# Fitting a nanobody to serine O-acetyltransferase

The site on serine O-acetyltransferase from *Alteripontixanthobacter maritimus* poses a problem of mixed chemistry. It is mostly loops, with isoleucines and prolines lying among charged side chains and backbone polar groups. A binder has to cover the greasy parts without stranding the polar ones away from water.

Target sequence: MRLRSQLKSFDRIVWNWRDAAMRPRASNILSRAKRIIARRTWRHVQSFKGVFIPLSVQIETVPVFPHGLDGIFISGDAQIGKDCVIFHQVTIGKNTLPDSPTFGSPILGDSVYIGAGAKIIGRITIGNNVRIGANAVVTIDVPDNTTVVGLNEIKPQNRARDNRFVARGEDGWYAFDSSGKTRLPEVRQEMLDQASRR

Starting nanobody: QVQLQESGGGLVQAGGSLRLSCAVSGIPVRTASMYWYRQAPGKQRELVAIIARADITVYADSAKGRFTISRDNTKNTVYLQMDNLKPEDTAVYYCNALRLRSYYWGQGTQVTVSS

Backbone model:
Amino acid sequence: MRLRSQLKSFDRIVWNWRDAAMRPRASNILSRAKRIIARRTWRHVQSFKGVFIPLSVQIETVPVFPHGLDGIFISGDAQIGKDCVIFHQVTIGKNTLPDSPTFGSPILGDSVYIGAGAKIIGRITIGNNVRIGANAVVTIDVPDNTTVVGLNEIKPQNRARDNRFVARGEDGWYAFDSSGKTRLPEVRQEMLDQASRR
Amino acid sequence: QVQLQESGGGLVQAGGSLRLSCAVSGIPVRTASMYWYRQAPGKQRELVAIIARADITVYADSAKGRFTISRDNTKNTVYLQMDNLKPEDTAVYYCNALRLRSYYWGQGTQVTVSS
């Protein structure tokens, strides 16, 4: 419980450094010094943890990082929408071959769930409510409300889906997004308790 | 200004065929992923077919083997060929384009399949 809490608090603290590093330039000396310190701290934490998330990445809301930032690489030209979930060792990378039809960096919509180790490469669009399987390789556009596994294997889905990260708190299971946490209905609680015993 | 206009809907008997067209202006279709959705009365809108850039196609289970999505980049038009139609295919069919993070919708065309 304490490690899980510190992991979420640490992710928030790390992102506070990014927010501070991105503040508009202020006129007073103390604010400038804080900004410089935040920029260096942000770079240092990334280097130390094997992370690459440049300040230039356009991120609408802070993603949920269920296992922290370890091994995450995001191209500086990438765009990430609201309420995404990004597992460890995910690459959201630029295709740097100018004659490629997908030259450039990925654009992710809202509520994208990205399994551990997935590679999303090139100027492609990932739609809203997409699920990307662990270790999937994605180099083509992915429409809303689909699942991608393996190498560009798109699975259309015509049912409601909830891509929020789910984790157990002190008094039950919760879903997490940019608005905070929401306790899941009792039916889901019982199902999740059963599944968590495996 | 991006605009999508569907056409080719109508009334057809079961077992028949229709070809839907989606004329696109404002963007080249080759730069977008193009979709066909449908919505039957009282039901949620559902994905029918996808043609991604590089002409990779994906079909919903209800459409596999009967429907074919294609595009003509010179006419800037996307097609849905629907064969062996069934009464459960009755719906309003919508063309949709995804380019970058923007979605563009057509107004829809009615397809009615009689027994």
């Amino acid at each position: 419980m304490r490690l899980r809490s510190q992991l979420k608090s640490f992710d928030r603290i790390v992102w506070n450094w990014r927010d501070a590093a991105m503040r508009p330039r202020a006129s007073n000396i103390l604010s400038r010094a804080k900004r410089i310190i935040a920029r260096r701290t942000w770079r240092h934490v990334q280097s130390f943890k094997g992370v690459f998330i440049p300040l230039s990445v356009q991120i609408e809301t802070v993603p949920v990082f269920p296992h922290g930032l370890d091994g995450i690489f995001i191209s500086g030209d990438a765009q990430i929408g609201k309420d995404c979930v990004i597992f460890h060792q995910v690459t959201i990378g630029k295709n740097t071959l100018p004659d490629s039809p997908t030259f450039g960096s990925p654009i992710l919509g809202d509520s994208v769930y990205i399994g551990a180790g997935a590679k999303i490469i090139g100027r492609i669009t990932i739609g809203n409510n997409v699920r990307i399987g662990a270790n999937a390789v994605v180099t083509i556009d992915v429409p809303d409300n689909t699942t991608v596994v393996g190498l560009n294997e798109i699975k259309p889905q015509n049912r409601a889906r909830d891509n929020r990260f789910v984790a157990r708190g002190e008094d039950g299971w919760y879903a997490f997004d940019s608005s905070g946490k929401t306790r899941l209905p009792e039916v889901r609680q019982e199902m999740l308790d059963q599944a968590s015993r495996r | 200004q991006v605009q999508l206009q569907e056409s080719g809907g109508g009334l057809v008997q079961a077992g028949g065929s229709l070809r839907l067209s989606c004329a696109v202006s404002g963007i080249p279709v080759r730069t977008a992923s193009m979709y066909w959705y449908r919505q039957a009365p009282g039901k949620q809108r559902e994905l029918v077919a996808i043609i991604a850039r590089a002409d990779i196609t994906v079909y919903a289970d209800s459409a596999k083997g009967r429907f074919t999505i294609s595009r003509d980049n010179t006419k800037n038009t996307v097609y849905l060929q629907m064969d062996n139609l069934k009464p459960e295919d009755t719906a309003v069919y919508y063309c949709n384009a995804l380019r970058l993070r923007s979605y563009y919708w057509g107004q829809g065309t009615q397809v009615t399949v009689s027994s």

Structures and outcomes here are all computed, with each mutation's effect inferred from a predicted complex rather than measured. Numbering runs sequentially along each chain and follows no antibody scheme. Mutations are always in the binder, and each design is built on, and compared with, the best design so far.

## V58Q/L98Y

These mutations put an amide in CDR2 and an aromatic ring in CDR3. The starting nanobody has no reliable placement on the target, so neither V58 nor L98 has known partners. The pair is computed to be unfavorable and is dropped. The placement stays uncertain, leaving no contacts to explain the result.

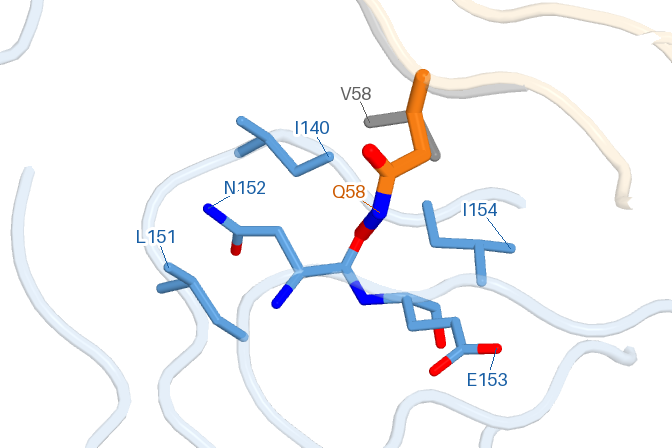
V58Q near target N152, E153 and I154, with the old binder laid onto the new pose; old side chains are gray, new ones orange and target residues blue. Dashes in these pictures mark polar contacts in a single prediction; some don't hold up in repeat predictions, and the text doesn't count them.

## L98W

Here only L98, still without assignable contacts, is enlarged. This design is expected to be a weaker binder than the start and is discarded. It too lacks a trustworthy pose, so excess bulk is only a guess at the cause.

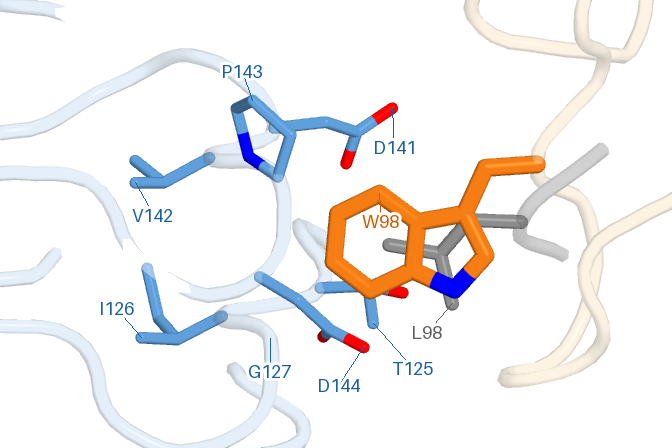
L98W with target T125, D141 and P143.

## V58N/R101K

V58 in CDR2 becomes a short amide, while R101 in CDR3 swaps one positive group for another. Neither has a defined partner beforehand. The combination is computed to be favorable and becomes the best design so far.

A pose now emerges: binder N58 hydrogen-bonds to the backbone of target N152, and binder K101 rests against target I107. An amide suits exposed backbone, and lysine's methylenes can cover a hydrophobic side chain, but the credit cannot be divided between them.

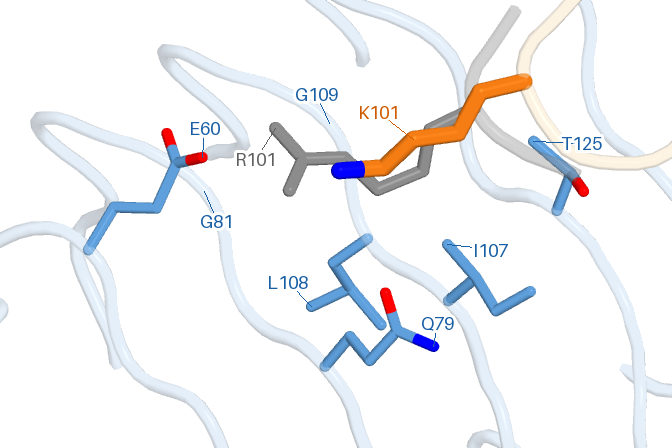
R101K with target Q79, I107 and T125.

## L100E

L100 in CDR3 hydrogen-bonds to target T125 through its backbone. With glutamate here, the nanobody is expected to be a stronger binder, and the mutation is kept. The backbone bond survives, and E100 adds a salt bridge to target R123. The gain probably comes from pairing a charge that leucine could not.

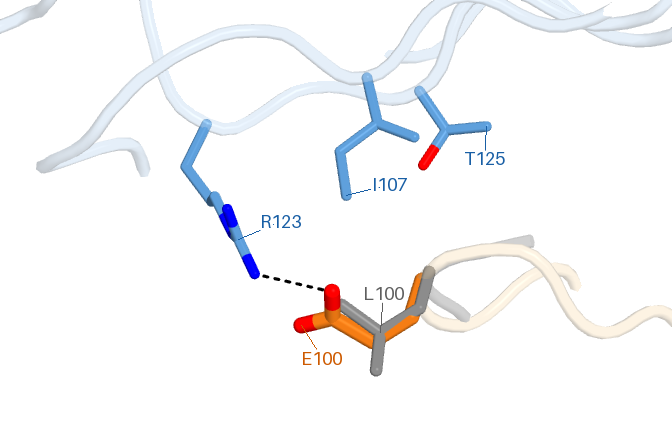
L100E with target I107, R123 and T125.

## S33I/Y35R

Both positions are in CDR1. S33 lies against target D141 and hydrogen-bonds to it, while Y35 leans on target P143. The double mutation is computed to be strongly unfavorable and is not kept. The model can no longer place the binder with confidence. A lost hydroxyl or a charge beside the proline could be responsible, and this design cannot separate them.

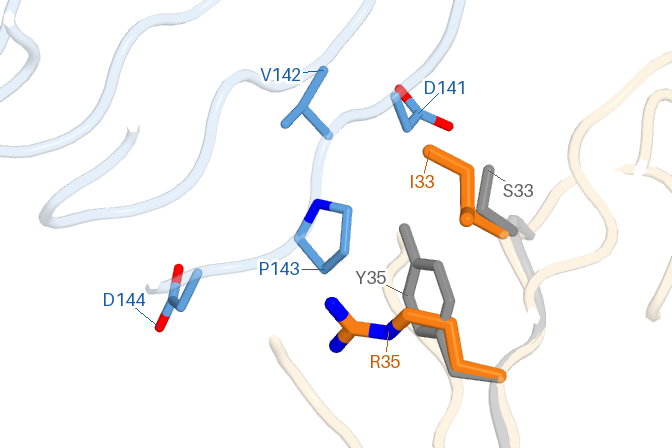
S33I/Y35R laid onto the earlier design's pose, with target D141, V142, P143 and D144.

## Y35W

The tyrosine that meets target P143 becomes a larger aromatic. The change is computed to be roughly neutral, so Y35 stays. W35 spreads across target D141, V142 and P143, yet the broader contact brings no predicted benefit.

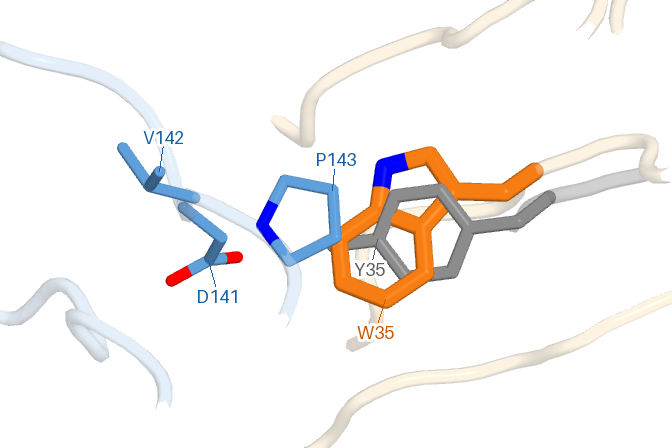
Y35W with target D141, V142 and P143.

## Y35R

Arginine now replaces the ring against target P143, with binder S33 intact. The result is expected to be a much weaker binder and is rejected. The pose becomes unreliable, so Y35R is damaging even without S33I. Although target D141 is nearby, this spot seems to suit a nonpolar surface better than a positive charge.

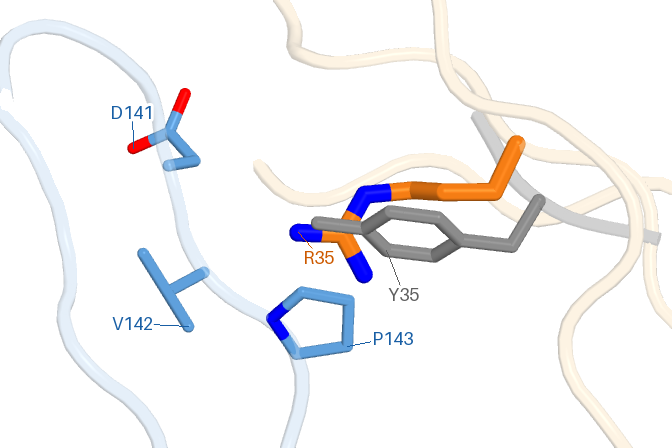
Y35R with target D141, V142 and P143.

## N58I

In the best design so far, binder N58 hydrogen-bonds to the backbone of both N152 and I154 on the target. Substituting isoleucine is computed to be unfavorable, and N58 remains. I58 does contact target I154, but its side chain cannot hydrogen-bond. Hydrophobic contact apparently fails to repay the lost backbone pairing.

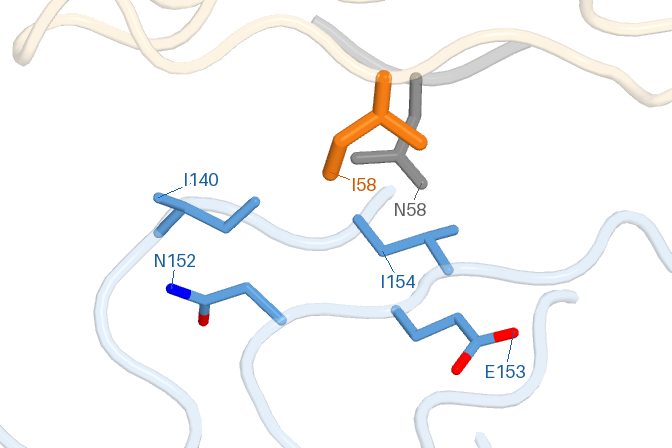
N58I with target N152, E153 and I154.

## R53N

R53 in CDR2 forms a salt bridge with target D141 and hydrogen-bonds to the backbone of target P101 and R123. Shortening it to asparagine is computed to make little difference, and R53 is retained.

N53 only grazes target T102 and I140, while binder N58 gains packing against target I154. That may compensate, or the arginine's bonds may barely repay the cost of shedding water. The contacts do not settle it.

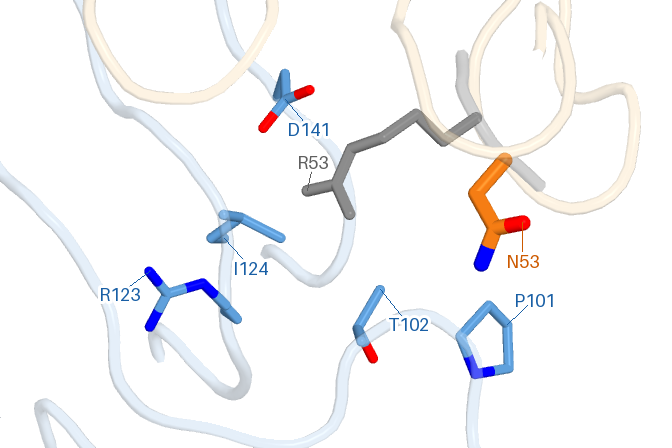
R53N with target P101, T102, R123 and D141.

## S33V

Valine replaces the serine that hydrogen-bonds to target D141, this time with binder Y35 intact. A much weaker binder is expected, so S33 stays. As in the design containing S33I, no dependable pose remains. A branched hydrocarbon probably crowds the carboxylate while denying it a hydrogen-bond donor.

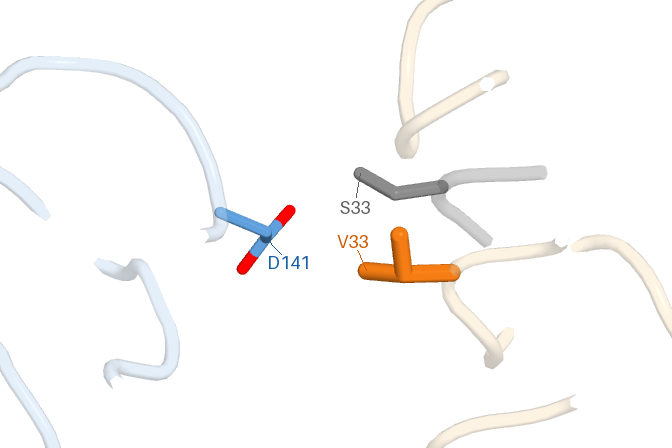
S33V with target D141.

## L98S

Binder L98, which sits against target T125, becomes small and polar. This is computed to be unfavorable and is set aside. S98 makes no consistent contact with the target, suggesting that it is too short. Since tryptophan also fared poorly, albeit in the starting background, a medium-sized hydrophobe looks like the best fit.

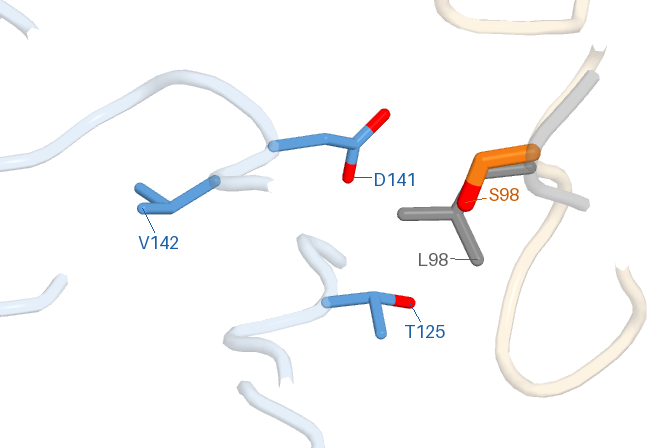
L98S with target T125, D141 and V142.

## A52S

A52 in CDR2 touches target I140, and serine adds a hydroxyl to it. The new design is expected to be a stronger binder and takes over as the best design so far. S52 touches the same isoleucine with no new hydrogen bond to the target, so the contacts leave the gain unexplained.

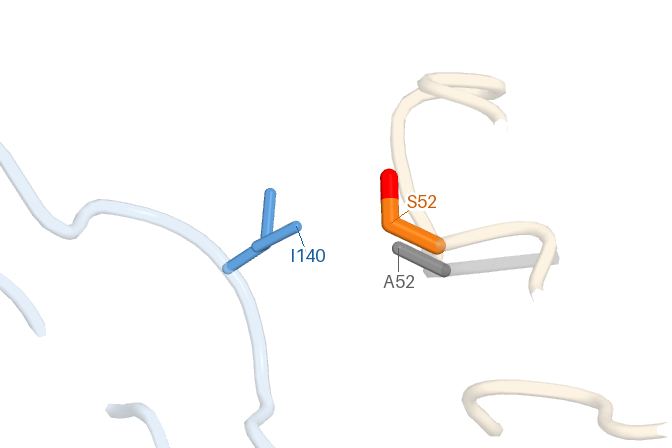
A52S with target I140.

## I50G/N58G

These mutations remove CDR2 side chains: I50 covers target P143 and I154, and N58 bonds to the backbone of target N152 and I154. Together they are computed to be strongly unfavorable and are dropped.

Neither glycine keeps a steady hold on the target, although binder Y35 gains a hydrogen bond to the backbone of target D141. Lost packing, lost hydrogen bonds and added flexibility could all contribute, so the share due to I50G is unknown.

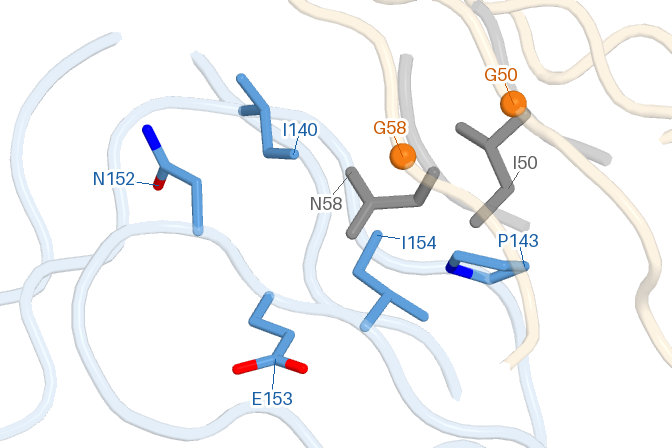
I50G/N58G with target P143, N152, E153 and I154.

## Y35G/L98S

Y35 rests on target P143, and L98 now contacts both T125 and D141 of the target. Trimming both is expected to give a much weaker binder, and neither mutation is kept. The binder loses its well-defined placement. L98S alone cost less before A52S was added, which hints that emptying position 35 adds to the damage.

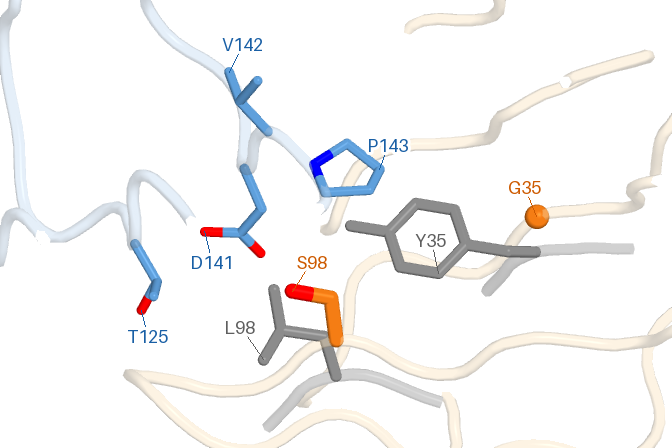
Y35G/L98S with target T125, D141, V142 and P143.

## Y35V

The ring against target P143 gives way to a small, branched hydrophobe. The mutation is computed to be favorable and is carried forward.

V35 has no persistent target contact, while binder N58 gains packing against target E153. Valine may support neighboring binder residues while letting the interface settle differently. That would fit aromatics being tolerated and the arginine and glycine designs faring badly, but it remains an inference.

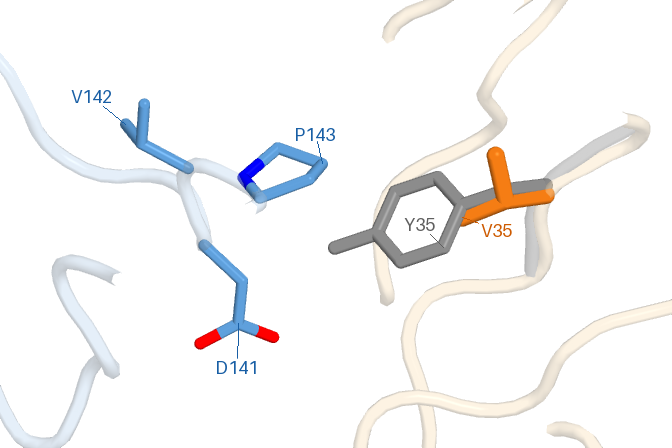
Y35V with target D141, V142 and P143.

## What the predictions favor

The best design overall carries Y35V/A52S/V58N/L100E/R101K. It is expected to be a much stronger binder than the start, with a moderately confident predicted interface.

Final nanobody: QVQLQESGGGLVQAGGSLRLSCAVSGIPVRTASMVWYRQAPGKQRELVAIISRADITNYADSAKGRFTISRDNTKNTVYLQMDNLKPEDTAVYYCNALREKSYYWGQGTQVTVSS

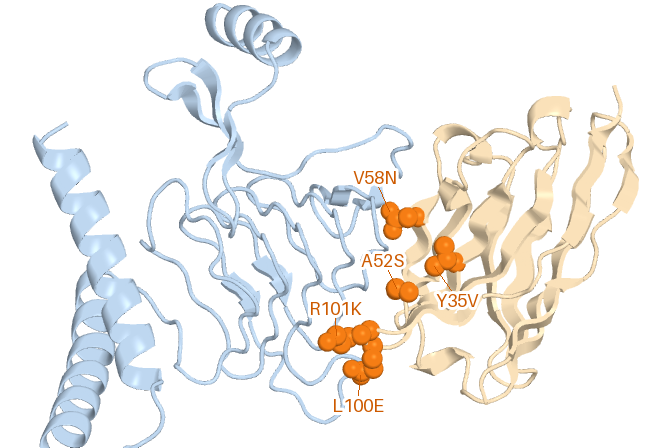
The whole final complex, with the target pale blue, the binder pale orange and side chains that differ from the start as orange spheres.

The predictions favor specific polar partners: a small hydroxyl at binder position 33 for target D141, a short amide at 58 for the backbone of target N152 and I154, and an acid at 100 for target R123. Binder R53 also pairs with target D141 but appears replaceable, and binder Y103 bonds to target D144, though it is never varied.

Around these, binder L98 covers target T125, binder I50 covers target P143 and I154, and framework L47 meets target P143 and P156. Binder S52 and I56 contact target I140, and binder K101 lies on target I107. Of these, only leucine at 98 and serine at 52 have support from single mutations.

At binder position 35, the predictions prefer a compact hydrophobe even without direct contact. They argue against arginine there, branched hydrophobes at 33 or 58, much smaller or larger residues at 98, and stripping 50 and 58 to glycine together.